# A nanobody interface with a SnoaL-like protein

The target was a SnoaL-like domain-containing protein from Bacteroidota: MKKLLTAYVILFLGFTGLSAQSKNGFEKEKTEISTMLDAFNVAAAKADYNTYFNYFADESTFIGTDATEIWDKKAFMIWAKPHFDKKKTWNFTALKRNVYFSKDGKLAWFDELLDTQMKICRGSGVVEKINGSWKIRQYVLSMTVPNEVVDKVVAEKTPLEEVLIRQLKTK

The starting nanobody, numbered sequentially along its chain, was: QVQLQESGGGLVQPGGSLRLSCAASGTSFGFYTAGWYRQAPGKERELVASIYSSGRTGYAESVEGRFTISRDNVKNTLYLQMNSLKPEDTAMYYCRDYLDNSWGQGTQVTVSS

A model of the two together, with the target as the first chain:
């Protein structure tokens, strides 16, 4: 029946090494990355400093919700240390996640919606498989703004961000 | 483009003090979030002190209590006050502006008797 047609198509295209199912590829890697990102969030919630930062590659970047928050791994570690020591960290839960891969499967990028004390945040970034483990190369955390309240948010942040905008444009 | 230039390094005896400066020029906006790094011979570059946009500071364990990072946004200058210097503090010291991802050229600190 239809299985003989599938075998015929695979045999016909066997020299390409590709099938429709392999084009969905990296399902195992997608699960590994999602598991790692969930464990990364759990490590923060447990104030497990060493486990949390071991998910970052040695050369990596964290970009926070404030426009001035761009840190390499070590700067983020120093910033975070007092929060972890006091066990006053964050407890993020992923609500939805998408993961995408480079053609060779060694790099991936993701987007996620997070349940946080700031309500919905968007997490996004890049992960790389290094020595058999997925590591974060970049994590960007952003608060989301519902369209219905954009004008209020703009009004609230304008006095602060106009200063930064002018400085970034001219001096 | 922000241009960063360190100064204030030199040779000092153990227990001595130095103050490093990092001047920002060009289209500089001041140091919102910045750090001092060092690299000893044969070692990787390491972060020793950071200052954050809130004004909060943080230090590597090896220098906490001895080093103080500060900034003067009127002069567009970042500082590192280094007290109670030890031979293991010998390194090339670099400033970094995180927002622009800019590095200075470095200033040598040598602590020896």

Every structure and every effect on binding described here came from computation rather than experiment.

## Around the target's Trp71, Ile78 and Trp79

The first design carried Y98F in the binder's CDR3, where Tyr98 had rested against the target's Trp71 and Ala75. Predicted binding was improved, and this became the parent sequence. Phe98 kept the Ala75 contact, while the binder's Thr33 now packed against Trp71. The hydroxyl had shown no hydrogen bond to the target, so removing it may have spared the cost of burying an unpaired polar group.

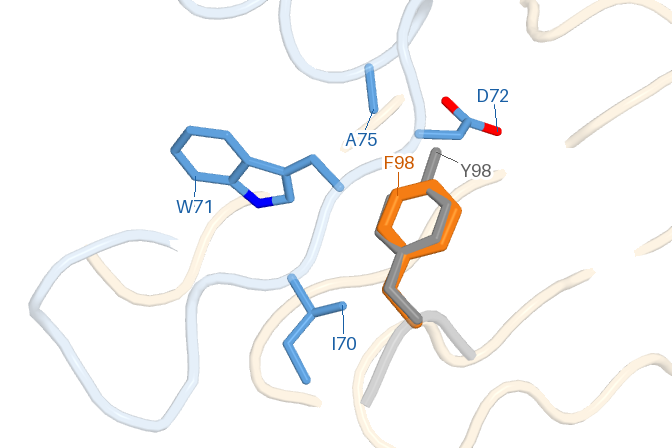
Y98F beside the target's Ile70, Trp71, Asp72 and Ala75, with the old side chain gray, the new one orange and target residues blue. Only one of the repeated predictions is pictured each time, with dashes for its possible hydrogen bonds; the description keeps to bonds found in a majority of the models.

In CDR2, R56L replaced an arginine that lay against the target's Trp79 and hydrogen-bonded to both its backbone and His83. Predicted affinity was far lower, and the change was dropped. No reliable binding pose emerged, plausibly because a leucine side chain can supply neither hydrogen bond.

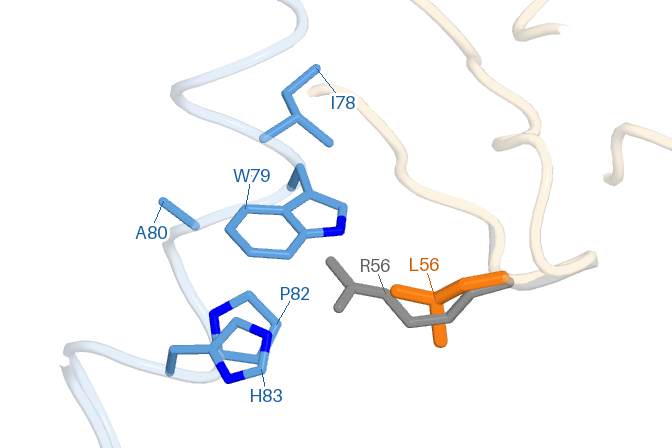
R56L laid onto the parent's pose, near the target's Trp79, Pro82 and His83.

Y52R altered a CDR2 tyrosine that contacted the target's Trp71 and Trp79 and hydrogen-bonded to the backbone of Ala75 and Trp79. The design greatly underperformed in silico and could not be placed on the target with confidence. Arginine can donate hydrogen bonds, but its flexible, charged chain probably could not reproduce the ring's fit against the tryptophans.

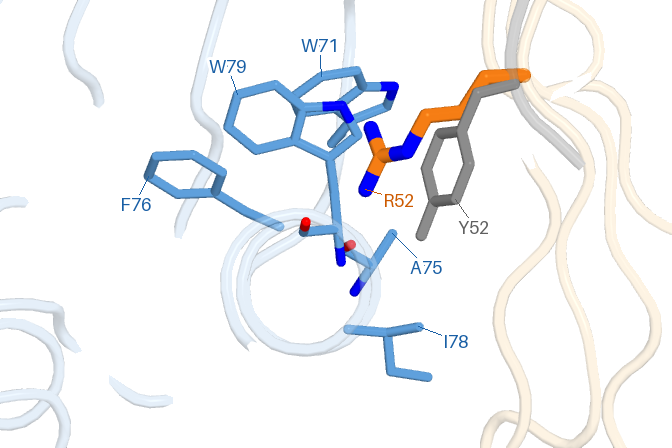
Y52R superimposed on the parent's pose, with the target's Trp71, Ala75 and Trp79.

Y59F removed the hydroxyl from a CDR2 residue that only grazed the target's Ile78. Predicted binding was essentially unchanged, and the parent sequence stayed as it was. Phenylalanine made the same marginal contact, suggesting that the hydroxyl contributed little.

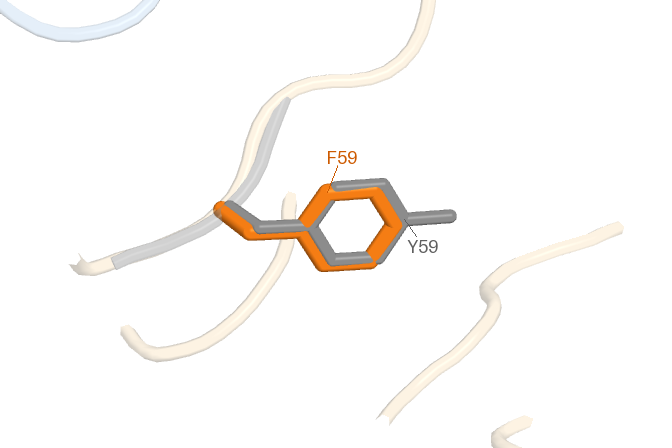
Y59F, with no target residue close enough to be drawn.

## The target's loop residues Thr68 and Lys171

L99Y enlarged a CDR3 leucine that lightly brushed the target's Ala67, Thr68, Ile70, Leu164 and Leu168. The change was computed to be unfavorable and was not kept. Tyr99 settled against Leu168 and Lys171, and the binder's Phe31, Ser53 and Phe98 gained packing against the target's Leu164, Thr68 and Asp72, respectively. These gains did not explain the result, although leucine may simply have fitted this largely nonpolar recess better.

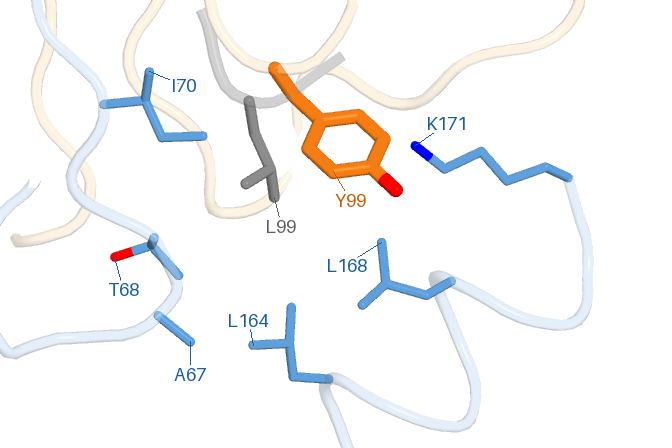
L99Y among the target's Thr68, Ile70, Leu164, Leu168 and Lys171.

In CDR1, T33Q lengthened the threonine lying against the target's Trp71. Predicted binding was sharply reduced. Gln33 packed against and hydrogen-bonded to both Thr68 and Trp71, but the binder's Ser53 lost its hydrogen bond to Thr68. The longer side chain may have disturbed a closely fitted polar network.

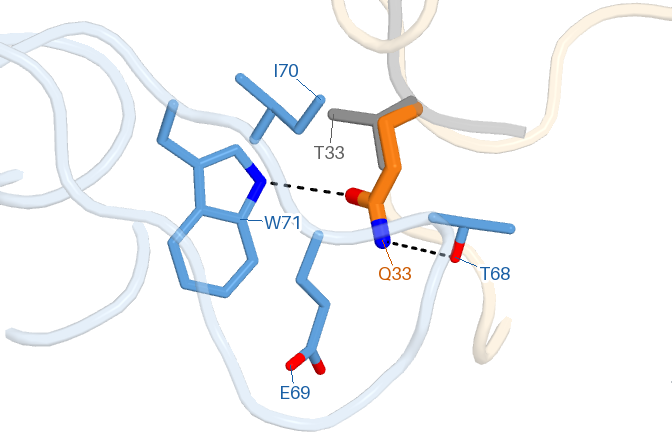
T33Q with the target's Thr68, Glu69, Ile70 and Trp71.

T27Y placed a ring where a CDR1 threonine touched the target's Lys171. This design underperformed the parent sequence in silico. Tyr27 met the same lysine, and the binder's Ser53 gained packing against the target's Thr68, so the contacts offered no clear cause.

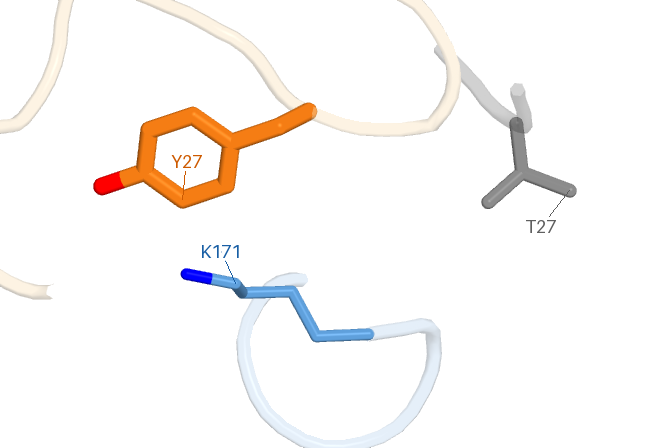
T27Y beside the target's Lys171, with the parent laid onto the new pose.

## The rim beside the target's Ile78

G58P replaced a CDR2 glycine in glancing contact with the target's Ile78. It was computed to be strongly unfavorable, and no dependable pose was found. Proline restricts the backbone and lacks an amide hydrogen, so it may have distorted the segment supporting the binder's Tyr52 and Arg56.

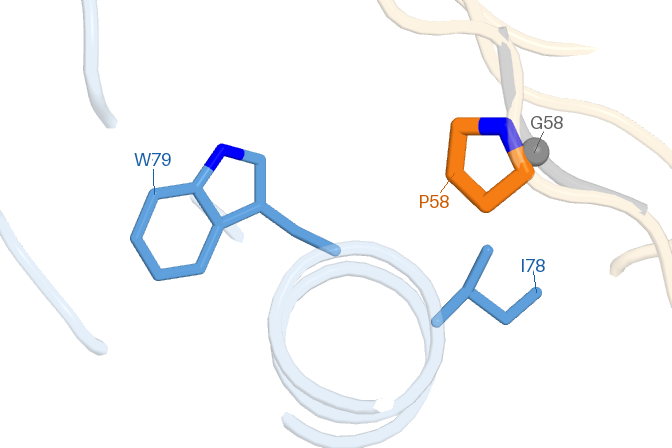
G58P laid onto the parent's pose, near the target's Ile78 and Trp79.

Y59M exchanged the neighboring tyrosine, also at the edge of the target's Ile78, for a flexible side chain. Predicted affinity was higher, and Y59M joined Y98F in the parent sequence. Met59 still only skimmed Ile78, leaving the gain unexplained by contacts. Since phenylalanine had been neutral, losing the ring may have mattered more than losing the hydroxyl.

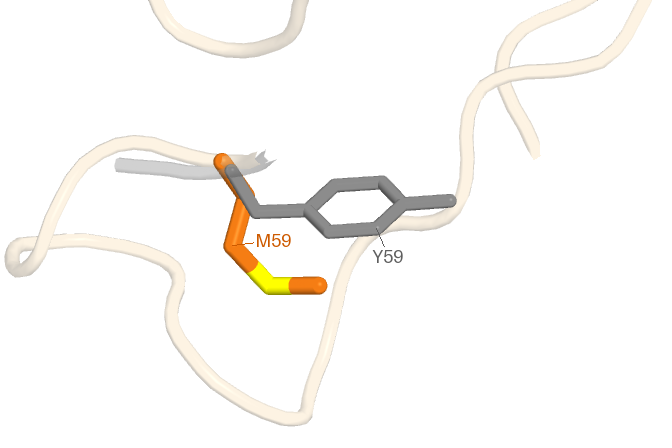
Y59M, with no target residue within drawing distance.

## The target's Gln167 and Asp72

Y32R changed a CDR1 tyrosine that lay across the target's Thr68, Leu164 and Gln167 and hydrogen-bonded to the glutamine. Predicted binding was greatly reduced. Arg32 retained only the Thr68 contact. The ring had probably bridged the target's loop and helix in a way that a charged chain beside Leu164 could not.

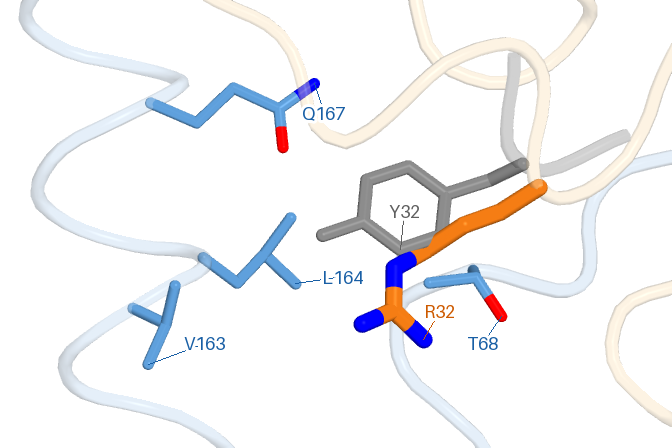
Y32R with the target's Thr68, Val163, Leu164 and Gln167.

The next design combined S28Y+T33N+F98L. In the parent sequence, Ser28 hydrogen-bonded to the target's Thr170, Thr33 touched and hydrogen-bonded to Trp71, and Phe98 contacted Trp71 and Ala75. The combination underperformed badly in silico and gave no trustworthy pose. Disrupted packing around Trp71 was a plausible cause, but no single change could be blamed.

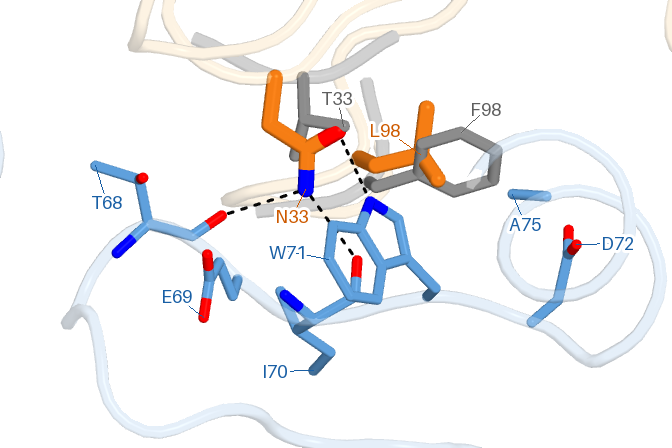
T33N+F98L near the target's Thr68, Trp71, Asp72 and Ala75.

R96N replaced the CDR3 arginine that formed a salt bridge with the target's Asp72. Predicted affinity was much lower, and the binder's placement became uncertain. Short, neutral asparagine presumably lacked both the reach and the charge to pair with the aspartate.

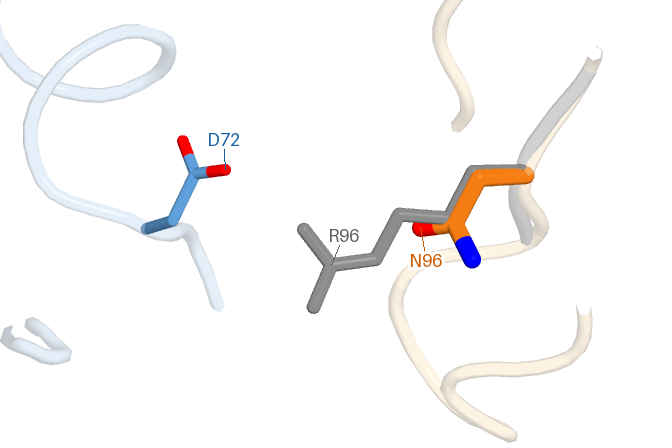
R96N superimposed on the parent's pose, opposite the target's Asp72.

F29H+G30N+D100Y altered CDR1 and CDR3 together. The binder's Phe29 had leaned on the target's Gln167, whereas Gly30 and Asp100 had no consistent target contact. The design outperformed the parent sequence in silico, and all three changes were carried forward.

Tyr100 hydrogen-bonded to the target's Gln167 and packed against Leu168 and Lys171. Asn30 made a backbone hydrogen bond to Gln167, while His29 only brushed Gln167 and Lys171. Elsewhere in the binder, Thr33 gained a hydrogen bond to the Thr68 backbone and Leu99 closed against Leu168, although Tyr32 lost its bond to Gln167. Fuller coverage of this helix probably helped, but the individual contributions were not separated.

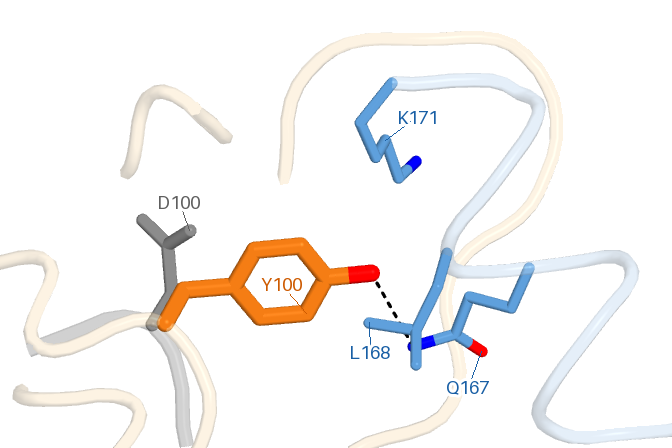
D100Y with the target's Gln167, Leu168 and Lys171.

## The target's tryptophans and leucines

S50Y introduced a bulky ring at a CDR2 serine that scarcely reached the target's Ile78. The change was computed to be highly unfavorable. Tyr50 contacted the target's Trp71 and Trp79, and the binder also gained a salt bridge from Glu44 to Lys74, a hydrogen bond from Thr33 to Thr68, and packing of Tyr52 against Glu69. However, Tyr52 lost its bonds to the backbone of Ala75 and Trp79, and the binder's Leu47 left Lys74. The added ring likely crowded Tyr52 out of position.

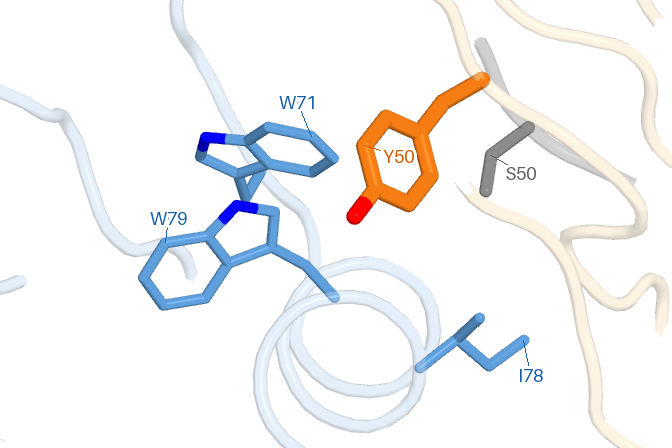
S50Y beside the target's Trp71, Ile78 and Trp79.

S28A+T33V+L99M changed a serine grazing the target's Lys171, a threonine touching Trp71 and bonded to the Thr68 backbone, and a leucine resting on Leu168. Predicted binding was reduced. Val33 kept the Trp71 contact without the hydrogen bond, and Met99 spread across Thr68, Leu164 and Leu168. The binder's His29 and Tyr52 gained packing against Lys171 and Ala75, respectively. Losing the threonine hydroxyl may have outweighed these gains, though the other changes could also have been responsible.

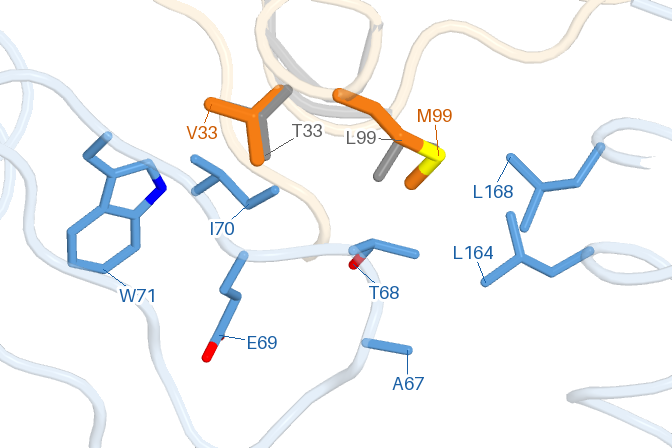
T33V+L99M with the target's Thr68, Trp71, Leu164 and Leu168.

S28L+Y52L+R96M put aliphatic residues in place of the serine near the target's Lys171, the tyrosine engaging Trp71, Ala75 and Trp79, and the arginine paired with Asp72. Predicted affinity was far lower, with no convincing pose. Losing the tyrosine's interactions and the salt bridge was a likely cause, consistent with Y52R and R96N, although this design isolated neither.

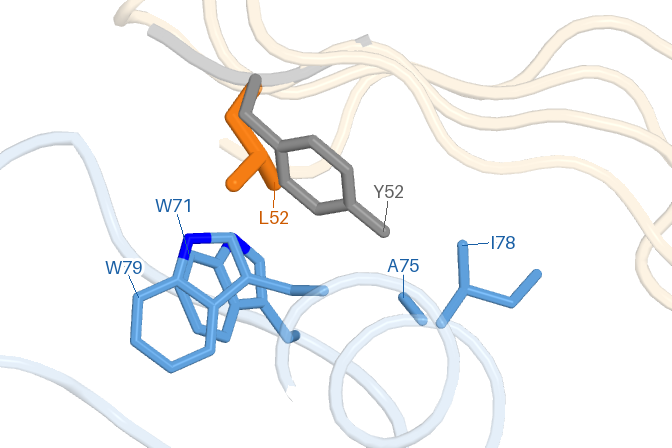
Y52L laid onto the parent's pose, with the target's Trp71, Ala75, Ile78 and Trp79.

## The interface as a whole

The best design carried F29H+G30N+Y59M+Y98F+D100Y. It far outperformed the starting nanobody in silico, and its interface was predicted with confidence.

Its sequence was: QVQLQESGGGLVQPGGSLRLSCAASGTSHNFYTAGWYRQAPGKERELVASIYSSGRTGMAESVEGRFTISRDNVKNTLYLQMNSLKPEDTAMYYCRDFLYNSWGQGTQVTVSS

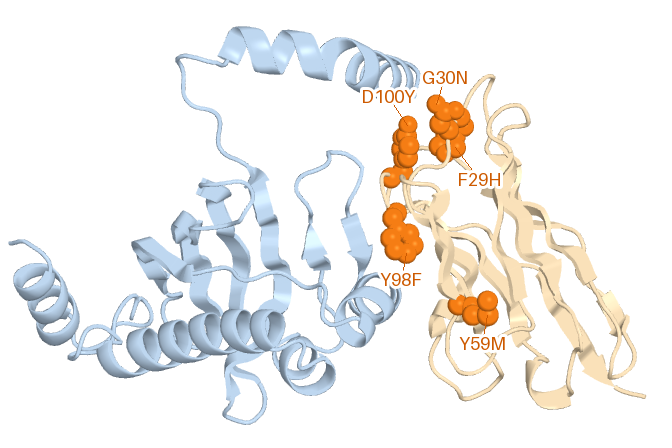
The final complex, with the target pale blue, the binder pale orange and side chains differing from the start as orange spheres.

The predictions favored a binder with aromatic packing held in place by specific polar contacts. Tyr52 met the target's tryptophans and helix backbone, Tyr32 spanned Thr68 and Leu164, Arg56 bonded to the Trp79 backbone and His83, and Arg96 paired with Asp72. Small, polar Thr33 and Ser53 bonded to the target's Thr68. The framework's Tyr37 and Leu47, never varied, engaged the target's Asp72 and the adjoining helix, respectively.

In CDR3, the predictions preferred a nonpolar phenylalanine at 98 against the target's Ile70, Trp71 and Ala75, and leucine at 99 against Leu168. They also favored Tyr100 together with His29 and Asn30 around the target's Gln167, and methionine at the binder's peripheral position 59. They argued against replacing the anchoring tyrosines or arginines, putting proline at 58, or adding bulk at 27, 33, 50 or 99, even where the larger side chain brought new contacts.